The target is a DUF2922 domain-containing protein from a Clostridiales bacterium.

Target sequence: MSDITERLAMVFNTNEGKTFTFNLEVPKPDLTTKEVEDNMNAFIDLNLGNKFSLSGIKSANVIVTTKKKLI

Starting antibody Fv, numbered sequentially along each chain: VH: EVQLQQSGPELVKPGASVKVSCKASGYDFLGAALYWVKQNHGESLEWIAYIFPLGGDTFYNQKFQGKATVTLDKSSSTAFMHLNSLTSEDSAVYYCARTRNYYDFWGQGTLVTVSA VL: QAVVTQESALTTSPGETVTLTCRSSTGAVLTVNNVNWVQEKPDHLFSGLIGVTNIRNPGVPARFSGSLTGDKAVLTITGAQTEDEAIYFCALNYDRHQVFGGGTKLTVL

The predicted pose of the binder on its target:
């Protein structure tokens, strides 16, 4: 039986010229672009870059990982 | 319209615990961060924590780690702050506030009085 | 931890322009600090005024403006009104910390 996991990867631009990524479990199946953008903007407003200075949104992706168990 | 309705005042003895609630309405609860602020009797403000309802993630001021625990109930659009082991130094007005796309909104405050 | 400093009190008159300042102990106030300004009126009534340095909240009168000037954040009230008498706090966002200033008591006489 395959295990399927989903995470939301929120990727930010930084003033340091690198990207910063914050990952969370996908909170609901009907996640909207607006909800994600609003949360990412709040991260920027609150400067939650863990030593990076967040400057903008780069991307957000739901990343699906499928594990097929052979044993 | 946006509203943050906080629970009523608390009068408690030292060593007790309280749970302050903050019920949100008028906006997408998952689309905005909430934060908690303590207003000391000298008018100074201290940030306590952020909480992001979308993923449930929390970020604490180190001063309040172990003192405050912030949680939420998505189904009722309500955030909670639990304060434990209360002392007279915890007597203050506590606010929840919301930020979304540069637009802050504040609850009415909850007075907590710790008195022997 | 950073200390955010504001004037403790300022007095102005109706119709005058008044400037409130907000300084950081860590150095110049930068755009990444996303300065917020909030107003406290009597009976602990808090209202957001300015977010992200210079963006007025909905419903905030145009006489309120925010900026970065020199090393500090500035709230300017152009043509002060008697109802502007309040305590004004700035807050700066650092790496995973928010720090409030001590607040400025504005008196409008």
């Amino acid at each position: 039986m395959s295990d399927i996991t989903e995470r939301l990867a929120m990727v930010f631009n930084t003033n340091e010229g690198k990207t910063f990524t914050f990952n969370l479990e996908v909170p609901k199946p009907d996640l909207t672009t607006k909800e994600v953008e609003d949360n990412m903007n709040a991260f920027i407003d609150l400067n939650l870059g863990n030593k990076f200075s967040l400057s903008g949104i780069k991307s957000a992706n739901v990343i699906v990982t499928t594990k097929k168990k052979l044993i | 319209e946006v509203q943050l309705q906080q629970s009523g005042p608390e009068l408690v003895k030292p060593g007790a615990s309280v749970k302050v609630s903050c019920k949100a309405s008028g906006y997408d609860f998952l689309g905005a961060a909430l934060y908690w602020v303590k207003q000391n009797h000298g008018e100074s403000l201290e940030w306590i924590a952020y909480i992001f309802p979308l993923g449930g993630d929390t970020f604490y001021n180190q001063k309040f780690q172990g003192k405050a625990t912030v949680t939420l109930d998505k189904s009722s659009s309500t955030a909670f702050m639990h304060l434990n082991s209360l002392t007279s130094e915890d007597s203050a007005v506590y606010y929840c506030a919301r930020t979304r796309n540069y637009y802050d909104f504040w609850g009415q405050g909850t007075l907590v009085t710790v008195s022997a | 931890q950073a200390v955010v400093t504001q004037e403790s009190a300022l007095t102005t008159s109706p119709g005058e322009t008044v400037t409130l300042t907000c300084r950081s102990s860590t150095g110049a106030v930068l755009t990444v600090n996303n300065v917020n300004w909030v107003q406290e009126k009597p009976d602990h009534l808090f209202s957001g005024l300015i977010g992200v340095t210079n963006i007025r909240n909905p419903g905030v009168p145009a006489r309120f403006s925010g900026s970065l000037t020199g090393d500090k954040a500035v709230l300017t009230i152009t043509g002060a009104q008697t109802e502007d008498e309040a305590i004004y706090f700035c807050a700066l966002n650092y790496d995973r910390h928010q720090v409030f200033g001590g607040g400025t008591k504005l008196t409008v006489l």

All structures and binding effects described here are computed predictions, and none has been measured.

The first step combines heavy-chain A32→V in CDR-H1, heavy-chain Y102→R in CDR-H3 and light-chain Y94→L in CDR-L3, and the design ranks far worse. The original residues only graze the target, at N39, at D45 and at L46 and N47, respectively. The variant cannot be placed reliably on the target, and the loss cannot be assigned to any one change.

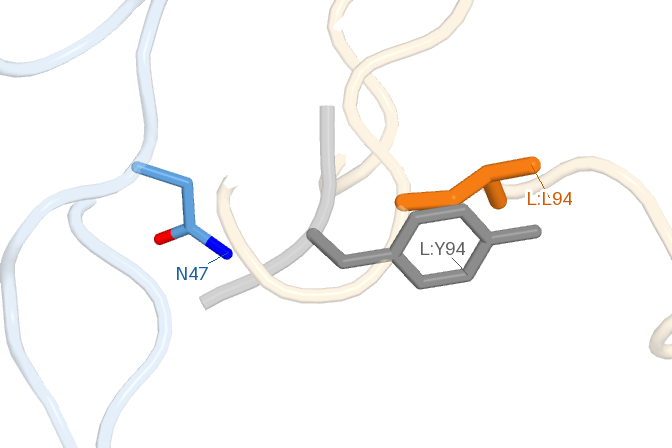
Light-chain Y94→L beside target N47, with the old side chain in gray, the new one in orange and the target in blue. Only one of the repeated predictions is pictured each time, with dashes for its possible hydrogen bonds; a bond that most other predictions lack is treated as absent in the text.

Heavy-chain L54→F, in CDR-H2, is far inferior by the score. The leucine rests against target P27, L31 and N39, whereas the phenylalanine variant has no dependable binding pose. This parent sequence may accommodate the larger ring poorly, but there are no new contacts to show why.

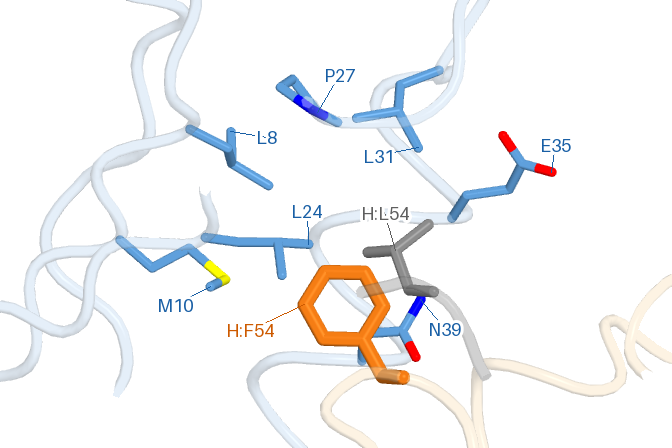
Heavy-chain L54→F among target L8, M10, L24, P27, L31, E35 and N39.

With light-chain D95→N, in CDR-L3, the modelled interaction gets stronger. The aspartate lies against target N50 and K51 and hydrogen-bonds to the backbone of both; asparagine keeps the contact with N50 and the bond to K51. Added contacts therefore do not explain the gain, and a neutral side chain may simply be cheaper to withdraw from water. This variant becomes the parent sequence.

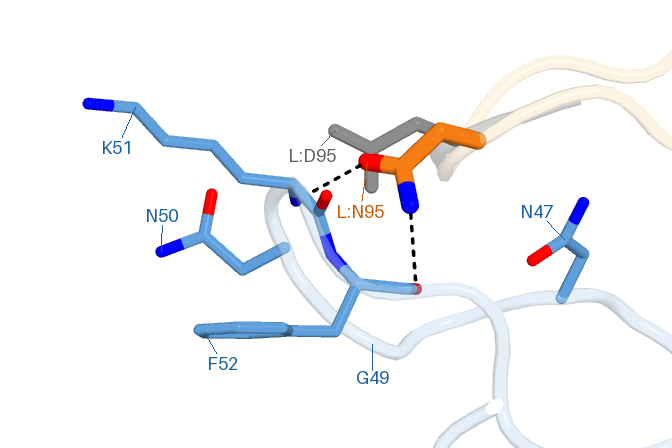
Light-chain D95→N with target N47, G49, N50, K51 and F52.

The next step makes three heavy-chain changes, D28→N in CDR-H1 with R100→Q and Y103→H in CDR-H3, and ranks better. Heavy-chain D28 sits close to the like charge of target E35, and asparagine turns that encounter into a hydrogen bond. Heavy-chain R100 forms a salt bridge with target D38 but also approaches target K34; glutamine hydrogen-bonds to D38 without the positive charge. Position 103 makes no lasting contact in either form. Nearby, heavy-chain T99 gains a hydrogen bond to target D45, and heavy-chain Y102 gains one to target N41. Relief of repulsion is a plausible cause, although no change is tested alone. All three are carried forward.

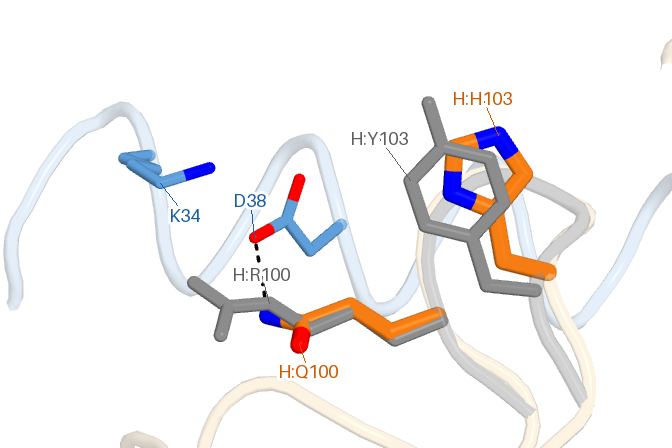
Heavy-chain R100→Q and Y103→H, shown with target K34 and D38.

Heavy-chain L54→N makes the modelled interaction much weaker. Leucine fits against target P27, L31 and N39, and with asparagine no trustworthy pose emerges. A small polar amide is probably a poor partner for this largely nonpolar patch.

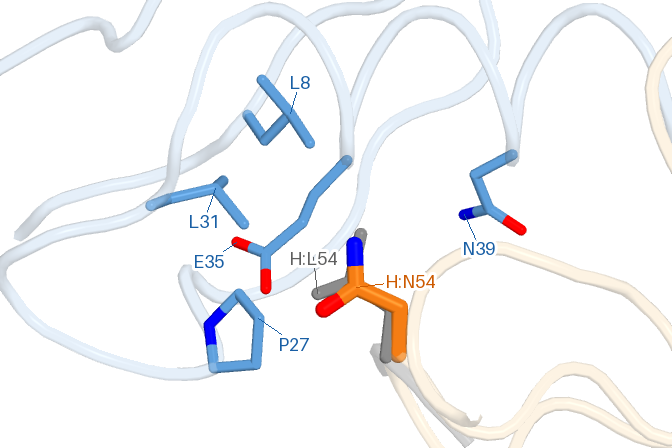
Heavy-chain L54→N with target L8, P27, L31, E35 and N39.

Further along CDR-H2, heavy-chain D57→G ranks far worse. The aspartate leans on the ring of target F22, while glycine keeps no consistent contact. The cost may reflect both the missing side chain and the extra flexibility that glycine gives a loop.

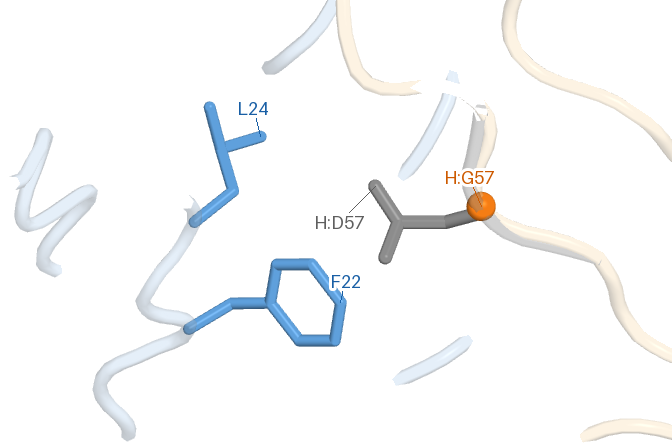
Heavy-chain D57→G near target F22 and L24.

After heavy-chain Y102→E, the design is far inferior by the score. Tyrosine hydrogen-bonds to target N41 and lies against both N41 and D45. Glutamate gives up the N41 contacts and brings a negative charge next to D45, which also loses its bond to heavy-chain T99. New hydrogen bonds, from the glutamate backbone to D45 and from light-chain N95 to the backbone of target N50, apparently cannot offset these losses and the likely repulsion.

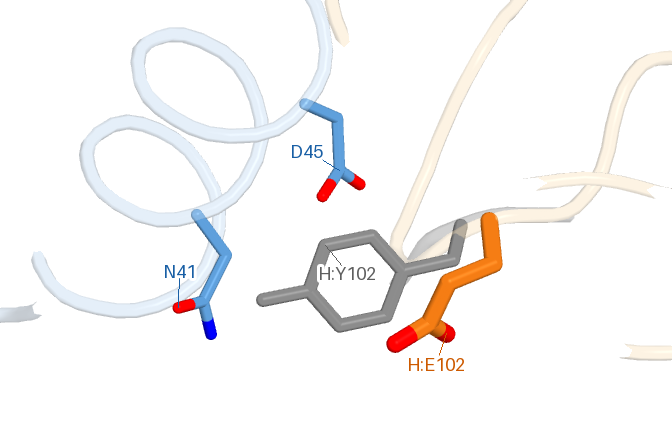
Heavy-chain Y102→E beside target N41 and D45.

In CDR-H1, heavy-chain G31→K leaves the modelled interaction much weaker. Glycine only brushes target D38 and N39; lysine reaches D38 but also comes near the positive charge of target K34. The pose shifts, and despite new contacts elsewhere, heavy-chain N28 loses target E35 and heavy-chain L30 loses target K28 and N39. The long, charged side chain seems to dislodge this loop.

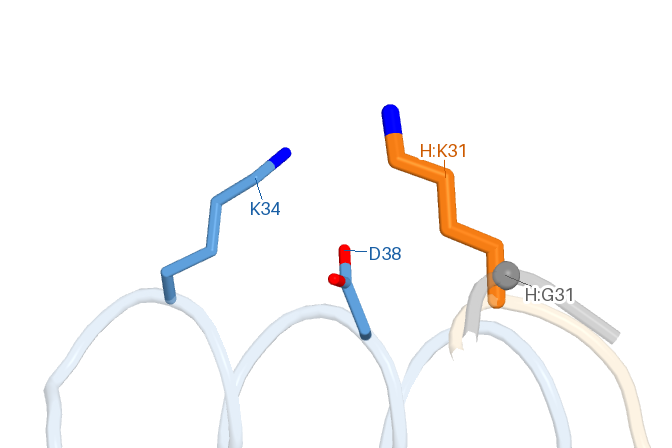
Heavy-chain G31→K with target K34 and D38, the old binder superimposed on the new pose.

Light-chain N93→D, in CDR-L3, ranks far worse than the parent sequence. Asparagine hydrogen-bonds to the backbone of target D45, touches L46 and bonds through its own backbone to N47. Aspartate retains only the L46 contact and sits near the charge of D45. Since the two side chains are nearly the same shape, the likely causes are repulsion and the loss of a hydrogen-bond donor.

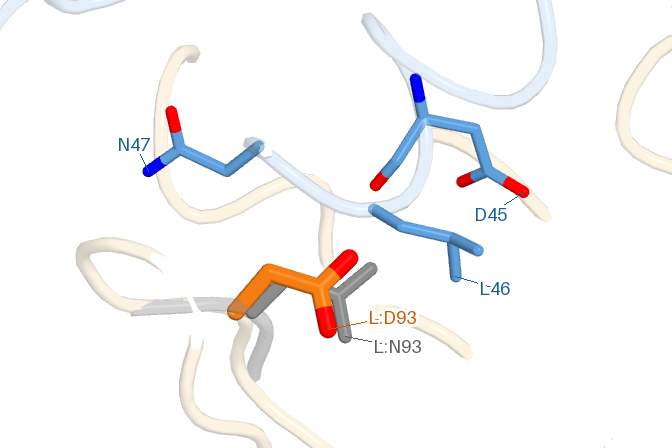
Light-chain N93→D with target D45, L46 and N47.

A step joining heavy-chain N28→D and T99→S with light-chain N93→Y is inferior by the score. Aspartate again faces the like charge of target E35 instead of bonding to it. Serine, in CDR-H3, loses the threonine's bond to target D45 and only skims A42 and L46. Tyrosine keeps the contacts with target L46 and N47 but not the bond to the D45 backbone. Heavy-chain Q100 and Y102 also lose their bonds to target D38 and N41, while some backbone bonds appear. Any of the three changes could contribute.

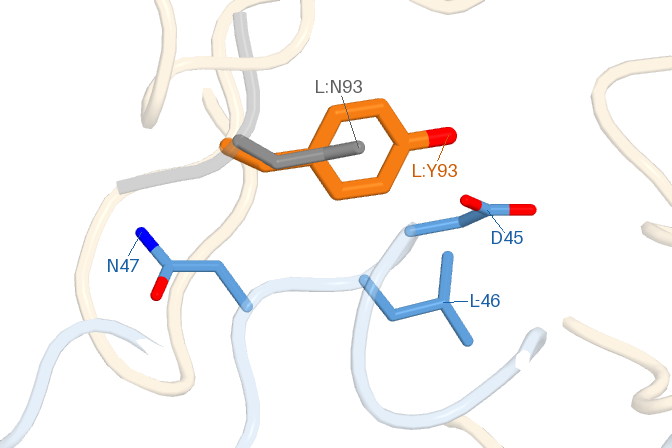
Light-chain N93→Y with target D45, L46 and N47.

When light-chain R96→L is made in CDR-L3, the modelled interaction gets far weaker. The arginine pairs backbone to backbone with target N47, hydrogen-bonds to the backbone of L48 and lies along L48 and N50. The leucine variant yields no reliable pose, which suggests that this target loop calls for a long side chain able to donate hydrogen bonds.

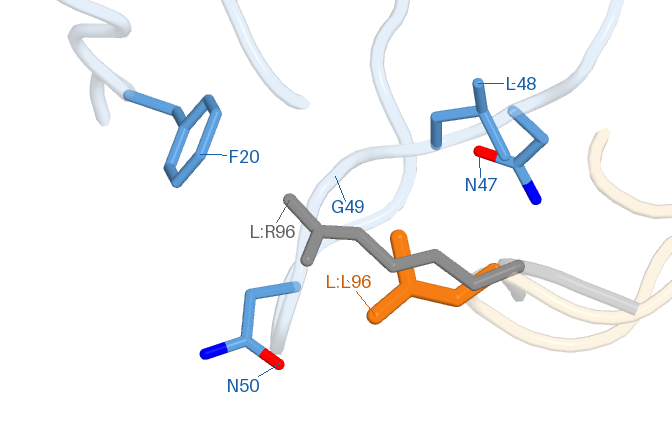
Light-chain R96→L among target F20, N47, L48, G49 and N50.

At the neighbouring position, light-chain N95→L is superior by the score. In the parent sequence, asparagine touches target N50 and bonds to the backbones of K51 and F52. Leucine trades those bonds for packing across G49, N50 and K51, and light-chain R96 moves from target N50 to G49, gaining a bond to its backbone. The progression from aspartate to asparagine to leucine suggests that close, uncharged contact matters more here than hydrogen bonding. The change enters the parent sequence.

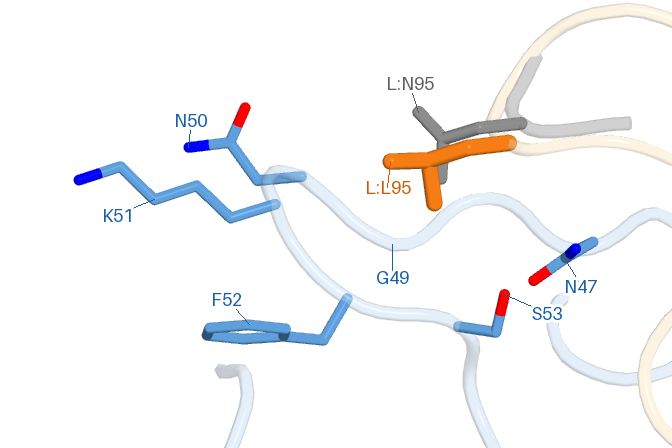
Light-chain N95→L with target N47 and G49 through S53.

Heavy-chain L54→F is then tried on this new parent sequence and ranks about the same. The ring keeps the leucine's contacts with target P27, L31 and N39 and adds L8, L24, E35 and V36. The patch can thus hold an aromatic group, though the wider contact brings no benefit, and leucine stays. The contrast with the second step suggests that tolerance depends on the rest of the binder.

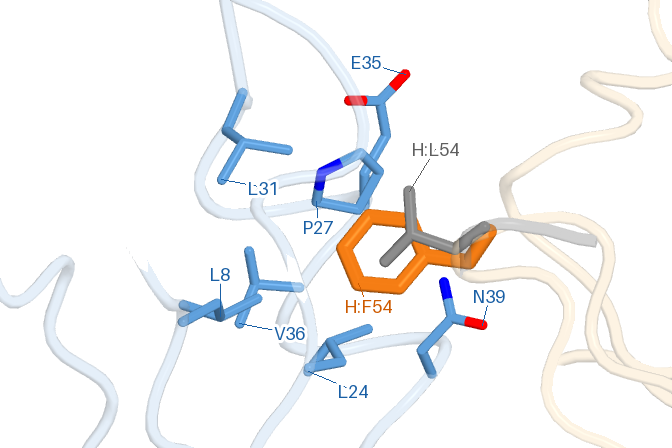
Heavy-chain L54→F among target L8, L24, P27, L31, E35, V36 and N39.

Together, heavy-chain G31→S, D57→W and Y102→L leave the modelled interaction essentially unchanged. Serine settles against target D38, tryptophan exchanges target F22 for L24, N39 and F43, and leucine keeps target D45 but loses N41. Heavy-chain F59 also parts from target F22, and heavy-chain T99 and Q100 lose their bonds to target D45 and D38. Gains and losses may cancel, and none of the changes is retained.

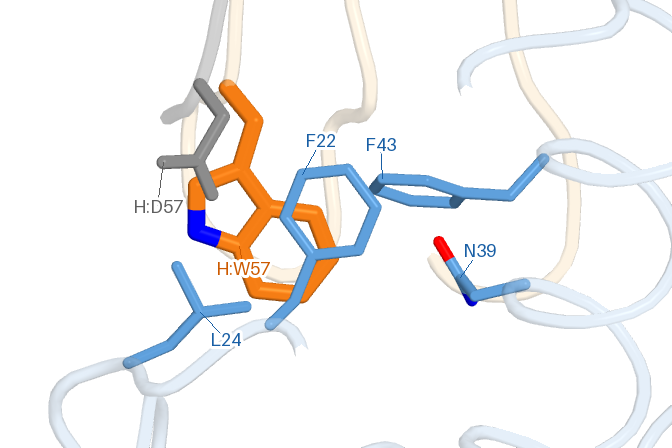
Heavy-chain D57→W with target F22, L24, N39 and F43.

The combination of heavy-chain F59→M in CDR-H2, heavy-chain N101→R in CDR-H3 and light-chain V32→S in CDR-L1 ranks worse. Methionine still meets target F43 and L48 but not F22, and serine replaces the valine's contact with target S53 by a backbone bond to N47. Arginine, unlike the loosely engaged asparagine, bonds to target N41 and forms a salt bridge with D45, but heavy-chain Y102 and T99 lose their bonds to those same residues. It may merely displace existing partners, although the three effects cannot be separated.

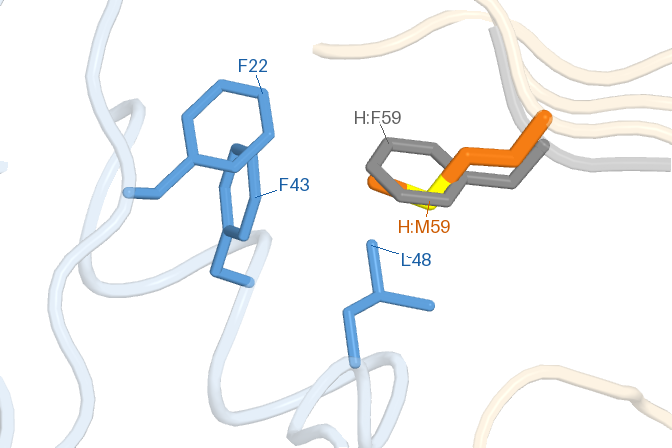
Heavy-chain F59→M with target F22, F43 and L48.

Heavy-chain G55→P, in CDR-H2, is inferior by the score. Proline presses against target L24, which glycine scarcely reaches, and heavy-chain L54 gains contact with target E35, while light-chain R96 loses its packing against target G49. These contacts do not clearly explain the result; proline may restrict a backbone conformation that glycine allows.

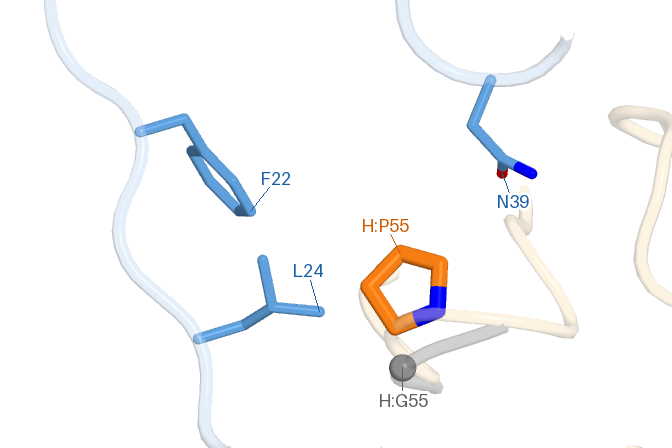
Heavy-chain G55→P near target F22, L24 and N39.

The best design overall carries heavy-chain D28→N, R100→Q and Y103→H, together with light-chain D95→L, reached by way of asparagine. It ranks far better than the starting design, and its interface is predicted with confidence.

Final sequence: VH: EVQLQQSGPELVKPGASVKVSCKASGYNFLGAALYWVKQNHGESLEWIAYIFPLGGDTFYNQKFQGKATVTLDKSSSTAFMHLNSLTSEDSAVYYCARTQNYHDFWGQGTLVTVSA VL: QAVVTQESALTTSPGETVTLTCRSSTGAVLTVNNVNWVQEKPDHLFSGLIGVTNIRNPGVPARFSGSLTGDKAVLTITGAQTEDEAIYFCALNYLRHQVFGGGTKLTVL

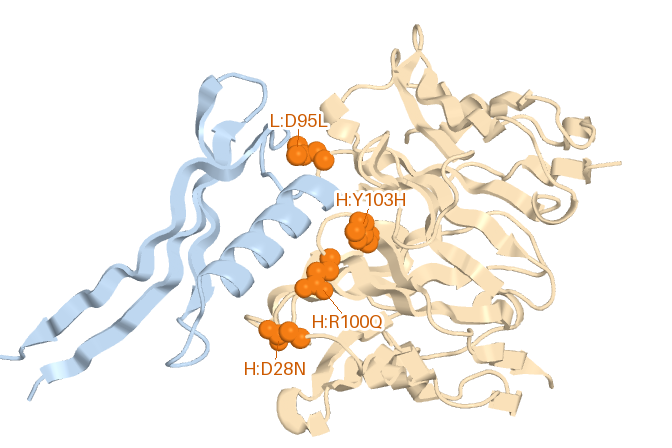
The whole final complex, with the target in pale blue, the binder in pale orange and the side chains that differ from the start as orange spheres.

The predictions favor a binder that covers the target's nonpolar surface with CDR-H2. Aromatic heavy-chain Y50, F52 and F59 together meet target F22, A42, F43, L46 and L48. Heavy-chain position 54 prefers a hydrophobic residue, most dependably leucine, while position 55 is better left as glycine and position 57 appears to need a side chain.

Along the target helix bearing K34, E35, D38 and D45, the predictions favor neutral hydrogen-bonding residues, as in heavy-chain N28, T99, Q100 and Y102 and light-chain N34 and N93, with a small residue at heavy-chain position 31. Against the target loop from N47 to K51, they favor leucine for packing at light-chain position 95 and arginine for bonds to the backbone at light-chain position 96. The main things to avoid are acidic side chains beside target D45, and probably E35, a positive charge beside target K34, and a polar residue against target P27 and L31.